Researcher: The target is a bacterial aspartate carbamoyltransferase regulatory chain: MIKTRSVSAIDNGIVIDHIPAGQSLNIMRLLHVVNSKQRVTLGLNLRSTSLKLKDLIKIENRLLTPQEIEHVAIFAPGATISRIENFKVSEKFSCELPKTIRDVLVCPNQNCINHIESKGYFKLEGSSTQVKLRCFYCEKQFDRDQVEEICL

The starting design is a 64-residue minibinder: MDEIEFDEKDFYIQIILYPDKNGEMKIEAKILPKDGDPEAVKYAQKVVKEIEKMIEKYNKKSRR

Predicted complex (target, then binder):
Amino acid sequence: MIKTRSVSAIDNGIVIDHIPAGQSLNIMRLLHVVNSKQRVTLGLNLRSTSLKLKDLIKIENRLLTPQEIEHVAIFAPGATISRIENFKVSEKFSCELPKTIRDVLVCPNQNCINHIESKGYFKLEGSSTQVKLRCFYCEKQFDRDQVEEICL
Amino acid sequence: MDEIEFDEKDFYIQIILYPDKNGEMKIEAKILPKDGDPEAVKYAQKVVKEIEKMIEKYNKKSRR
Repeated sequence: MIKTRSVSAIDNGIVIDHIPAGQSLNIMRLLHVVNSKQRVTLGLNLRSTSLKLKDLIKIENRLLTPQEIEHVAIFAPGATISRIENFKVSEKFSCELPKTIRDVLVCPNQNCINHIESKGYFKLEGSSTQVKLRCFYCEKQFDRDQVEEICL
Repeated sequence: MDEIEFDEKDFYIQIILYPDKNGEMKIEAKILPKDGDPEAVKYAQKVVKEIEKMIEKYNKKSRR
């Protein structure tokens, strides 16, 4: 008997857990959850074993592409994704930061072609808690909070 | 098993998005099980407001 279930069971879908509190909105935009016409449950400001607050997103009848998983890792490093099939966890993994990322971030250097074209290409540097982004075109390095998302 | 850990005494904000029978997206939000920390309520209100904008935009396209 498994103890302590706080989120309703779903037949099929995904659960994104251990989202740093405050990042759910970015993930909602990234995954276009409103457009998919699927039931979505957000749990906000949940206590976690790390004593930090976390968010959780449950999306019924959804699968994520590898690219989408990489994008989630940018906004929620250390998040875990559980795939649910037939009311059971069929796969569970942690999001790993990719070494490079395309198509979700805009270069903050206004003179850079990656700013003008709104199709950023970055190398990730630093740690999962202190992500740094180096633009492949202008070669400048930015802190994550300096870099805006492309309208998804 | 690494499940979601949630104590009923913990501060919890639930937001549910779902399509109604006409295909329009709806949102429901509530704070459980207790009064929200003002910072948490502020965060939840921001999230709800932004999701309502997304839903409004989506529903307008659907009504066309």

How does it sit?

Modeller: Its second strand pairs with a target strand, with binder Ile13, Ile15 and Leu17 making backbone hydrogen bonds to target Leu44, Leu42 and Val40, respectively. Its helix lies against target residues including Leu25, Met28, Arg29 and Val34. All structures and effects on binding here come from computation, not experiment. Each step is built on and compared with the reference, the best design so far.

Researcher: What does the replacement Ile15Gln do?

Modeller: Ile15 rests against target Leu42 and Leu44. The predicted effect is negative. Glutamine keeps the backbone bond but loses Leu44, and binder Met54 loses its contacts. A polar amide probably suits this hydrophobic patch poorly.

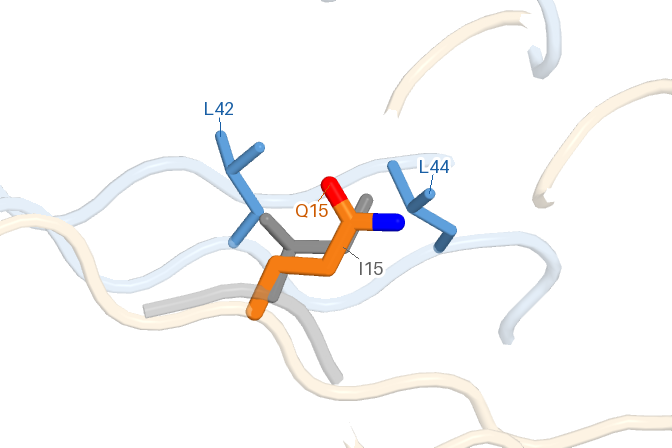
Ile15Gln beside target Leu42 and Leu44, with the old side chain gray, the new orange and target residues blue. Here and below, any dashes link polar atoms that lie close in one sampled model; a bond that most other predictions lack is treated as absent in the text.

Researcher: And Tyr43Phe/Met54Ser, in the helix?

Modeller: Tyr43 hydrogen-bonds to target Gly22 and Asp55 and touches Leu44 and Asn45; Met54 meets target Arg29 and Val34. The predicted effect is neutral. Phenylalanine has no lasting contact and serine only grazes Val34, so the original contacts seem dispensable.

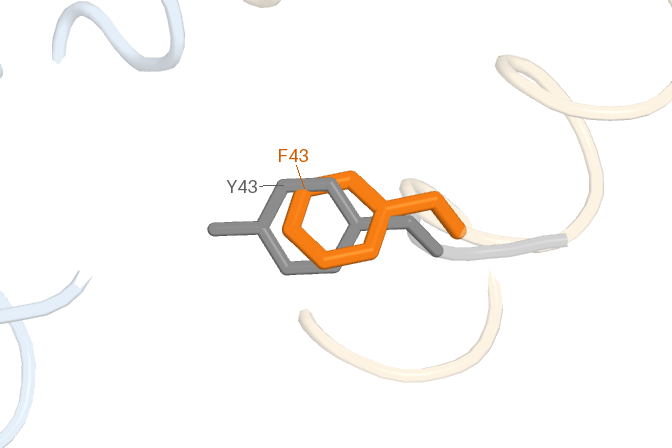
Tyr43Phe, with the old binder overlaid on the new pose.

Researcher: What about Ile16Met/Leu17Ile, on the pairing strand?

Modeller: Ile16 touches target Arg39, and Leu17 target Met28. The modelled interface holds level. Methionine brushes target Val40 and Thr41, while isoleucine keeps Met28 and adds packing against Val40. Neutral replacements like these are not carried forward.

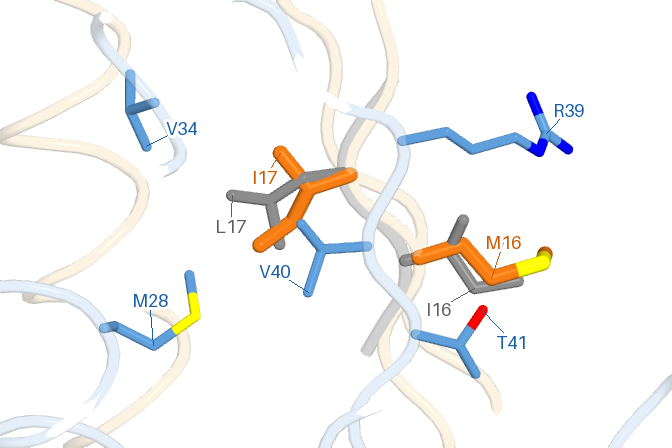
Ile16Met/Leu17Ile near target Met28, Arg39, Val40 and Thr41.

Researcher: What happens with Glu50Pro?

Modeller: This helix glutamate lies against target Leu25 and forms a salt bridge with target Arg29. The modelled interface improves, making this the reference. Proline keeps Leu25 but gives up the bridge. The contacts don't explain the gain, and proline usually strains a helix.

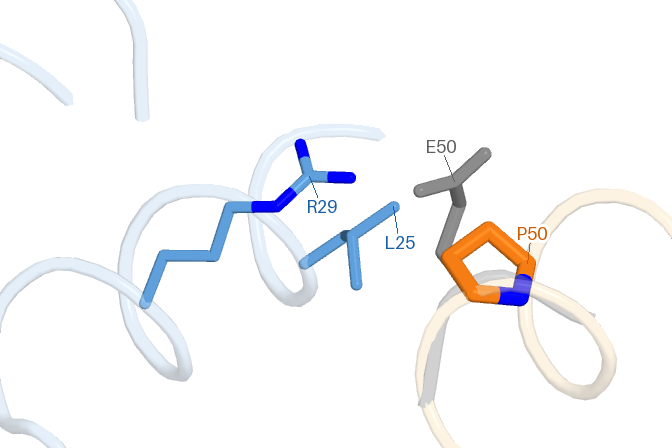
Glu50Pro beside target Leu25 and Arg29.

Researcher: And Ala40Glu, earlier in that helix?

Modeller: Ala40 has no stable target contact. The predicted effect is negligible. Glutamate finds no partner either, which probably explains it.

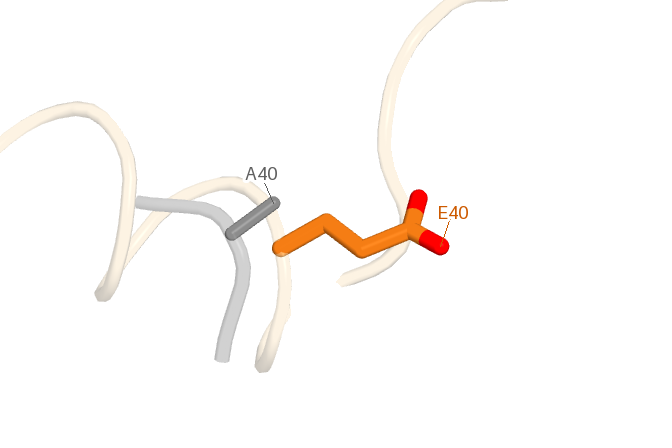
Ala40Glu, with no target residue close enough to draw.

Researcher: How does Asp10Glu/Gln14Asn fare?

Modeller: Loop residue Asp10 forms a salt bridge with target Arg47, while Gln14 skims target Thr41 and Leu42. Predicted binding is about the same. The bridge and the light contacts persist, as might be expected when length changes but chemistry doesn't.

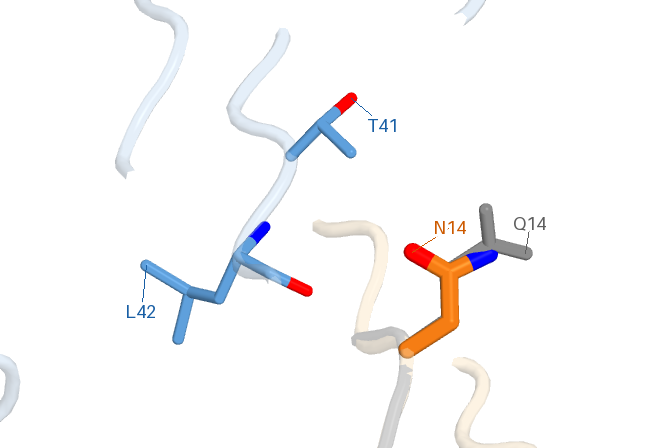
Gln14Asn beside target Thr41 and Leu42.

Researcher: What of Asp2Val/Met25Leu?

Modeller: Asp2, on the first strand, grazes target Ser6 and Lys58; Met25, on the third, touches target Lys37. The predicted effect is neutral. Valine makes a backbone bond to target Val7 and leucine meets target Val34, but binder Leu17 and Ile55 lose packing, perhaps offsetting that.

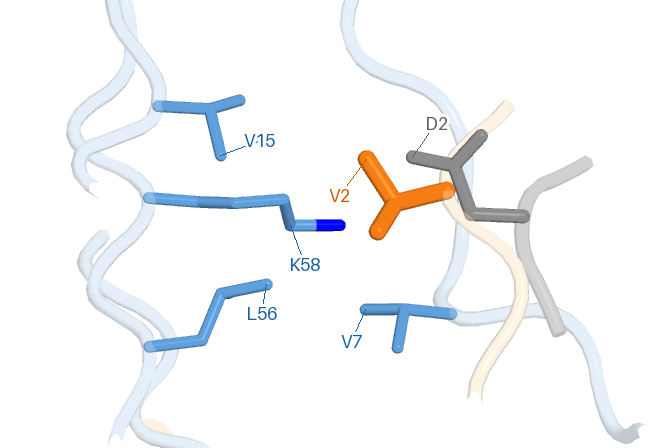
Asp2Val near target Val7, Val15, Leu56 and Lys58.

Researcher: And Leu17Tyr?

Modeller: Leu17 sits against target Met28 while bonding to the Val40 backbone. The variant is a far poorer predicted binder. Tyrosine keeps both, reaches target Val33 and Val34, and hydrogen-bonds to the latter's backbone. However, binder Met54 loses target Arg29 and binder Ile55 loses Val34, suggesting that the ring crowds the helix away.

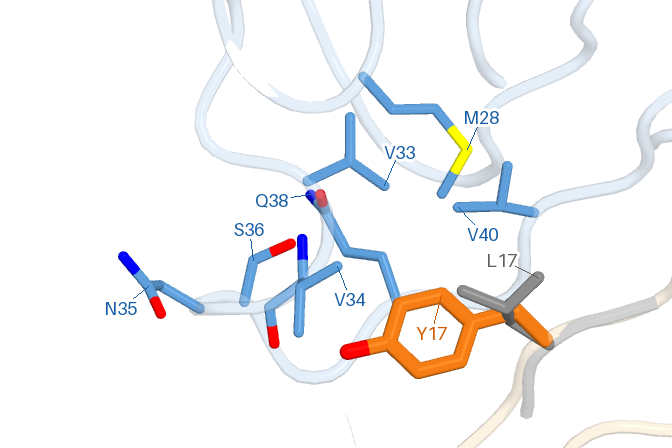
Leu17Tyr among target Met28, Val33, Val34 and Val40.

Researcher: What does Phe6Trp do on the first strand?

Modeller: Phe6 only brushes target Thr4. The modelled interface is no better or worse. Tryptophan makes no persistent contact, so its extra surface apparently goes unused.

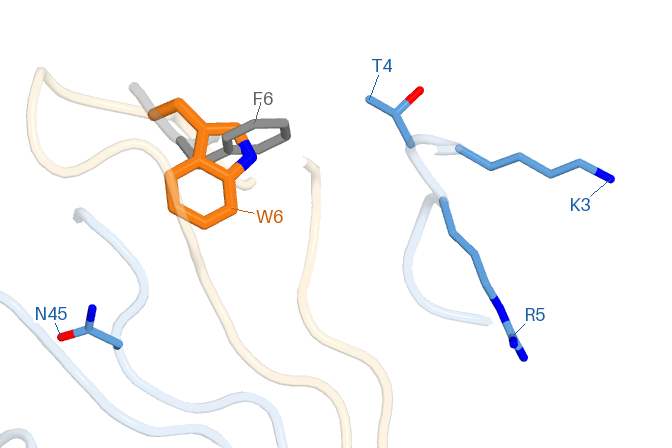
Phe6Trp near target Lys3, Thr4, Arg5 and Asn45.

Researcher: How about Ile13Ala/Leu17Ile?

Modeller: Their side chains meet target Leu44 and Met28, respectively. Together, the predicted effect is neutral. Both backbone bonds remain and alanine still touches Leu44, though position 17 loses Met28. The pose shifts, and binder Tyr12 gains a backbone bond to Leu44, which may compensate.

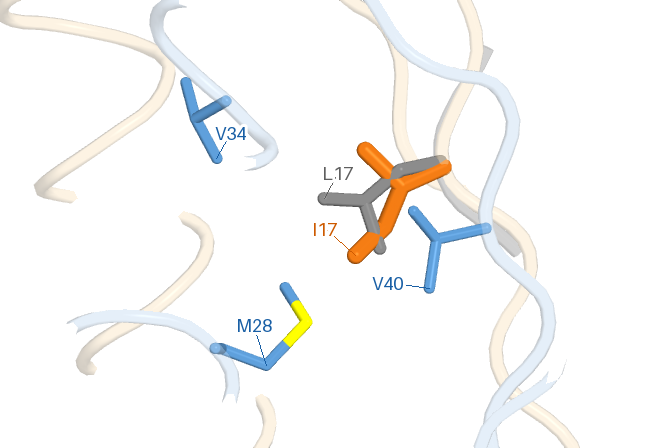
Leu17Ile beside target Met28, Val34 and Val40.

Researcher: And Ile4Lys/Ile15Pro?

Modeller: In the reference, Ile4 lies against target Leu46 and Ile15 against target Leu42. The modelled interface deteriorates sharply. Lysine has no stable contact, while proline touches target Leu42 and Leu44 and retains a backbone bond. Losing hydrophobic packing at position 4 could hurt, as could proline's lack of an amide hydrogen for strand pairing; this step cannot separate them.

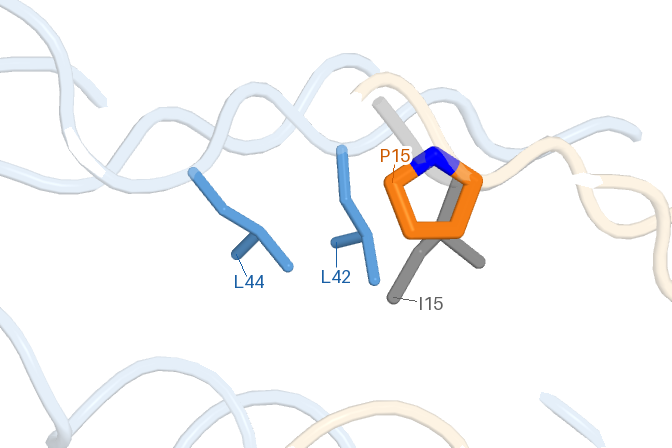
Ile15Pro beside target Leu42 and Leu44.

Researcher: What comes of Glu3Ile?

Modeller: Glu3, on the first strand, has no regular target partner. Predicted binding hardly changes. Isoleucine has none either, so this side chain probably lies outside the interface.

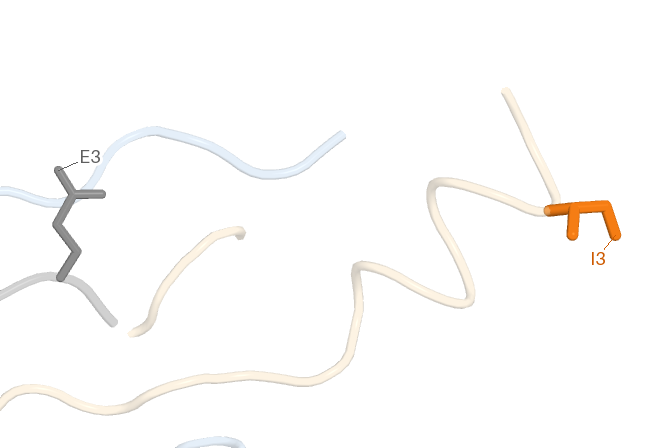
Glu3Ile, with the old binder overlaid on the new pose.

Researcher: And Ile51Val, in the helix?

Modeller: Ile51 touches target Met28. The modelled interface holds steady. Valine preserves that contact, suggesting the extra carbon is unnecessary.

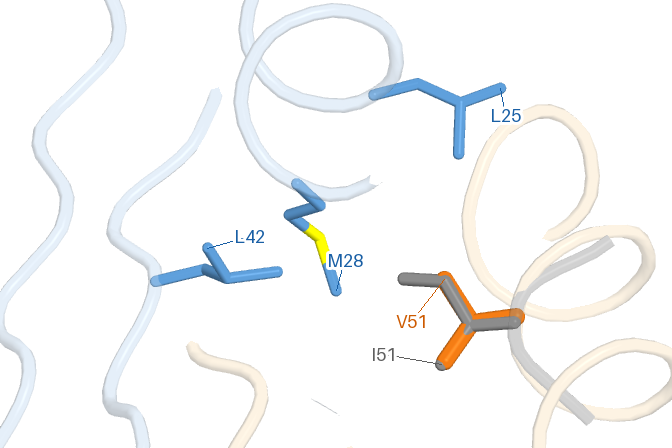
Ile51Val near target Leu25, Met28 and Leu42.

Researcher: What about Gln14Glu/Gly36Tyr?

Modeller: Gln14 lightly contacts target Thr41 and Leu42, and loop residue Gly36 has no steady partner. This is a better predicted binder and becomes the reference. Glutamate forms a salt bridge with target Arg5, although binder Lys30 now sits near that like charge. Tyrosine makes no lasting contact, so the bridge is a plausible cause, but neither replacement is tested alone.

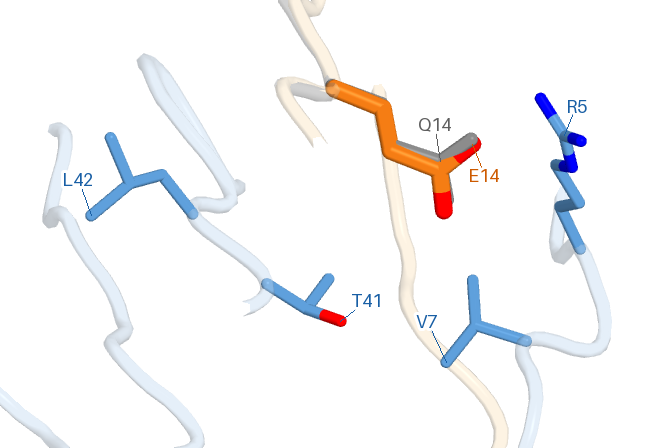
Gln14Glu near target Arg5, Val7, Thr41 and Leu42.

Researcher: What does Leu17Ile do by itself?

Modeller: In this reference, Leu17 has just its backbone bond to target Val40. The predicted effect is neutral. Isoleucine keeps the bond and adds packing against Val40, so a similarly sized aliphatic residue seems interchangeable here.

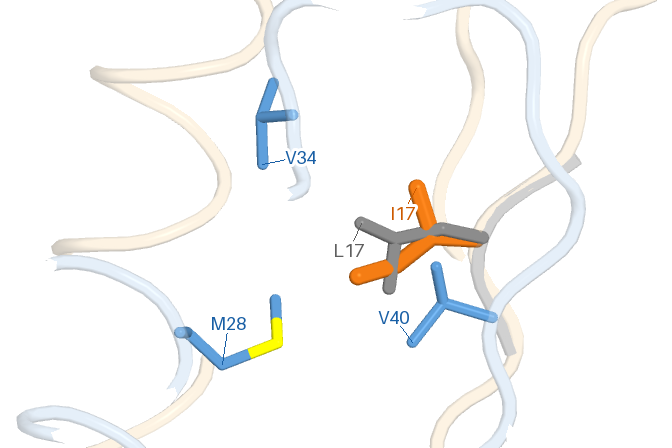
Leu17Ile with target Met28, Val34 and Val40.

Researcher: And Ile13Ala by itself?

Modeller: Ile13 both rests against target Leu44 and bonds to its backbone. The modelled interface deteriorates. Alanine retains both contacts but presumably buries less of the leucine. Its earlier tolerance came alongside Leu17Ile, in another reference and with a shifted pose, so the cost appears to depend on context.

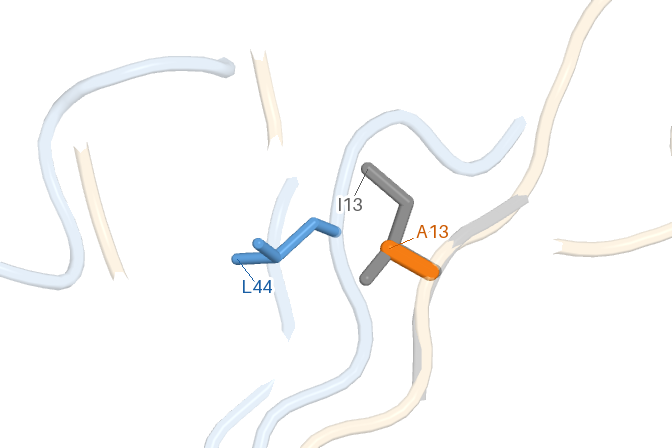
Ile13Ala beside target Leu44.

Researcher: Which design is best overall?

Modeller: The one carrying Gln14Glu/Gly36Tyr/Glu50Pro, a far better predicted binder than the start, with a confidently modelled interface: MDEIEFDEKDFYIEIILYPDKNGEMKIEAKILPKDYDPEAVKYAQKVVKPIEKMIEKYNKKSRR

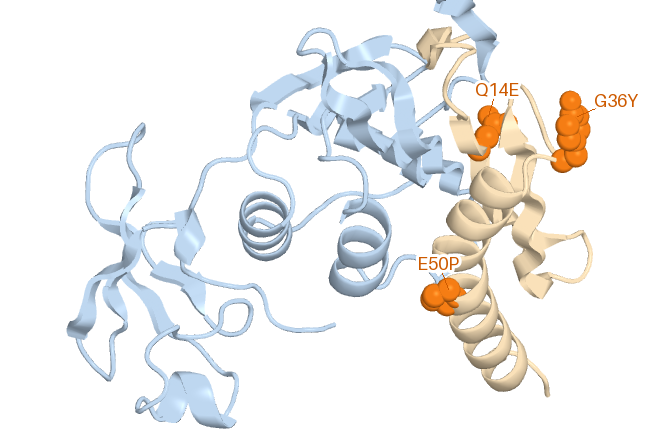
The final complex, with the target pale blue, the binder pale orange and side chains that differ from the start as orange spheres.

Researcher: So what does this target want from a binder?

Modeller: The predictions favor strand pairing through binder positions 13, 15 and 17, with isoleucine at 13 and 15 against target Leu44 and Leu42, and leucine or isoleucine at 17. In the best model, the binder's first strand also pairs with the target's N-terminal strand, with binder Ile4 against target Val7 and Leu46. Glutamate at 14, facing target Arg5, is favored at least in company with tyrosine at 36.

Along the helix, largely hydrophobic side chains cover target Leu25, Val34 and Leu44. Proline is preferred to glutamate at 50, for unclear reasons, while 43, 51 and 54 tolerate some change.

The predictions disfavor polar glutamine at 15, bulky tyrosine at 17, alanine alone at 13, and lysine at 4 combined with proline at 15. As tyrosine at 17 shows, adding contacts need not improve predicted binding.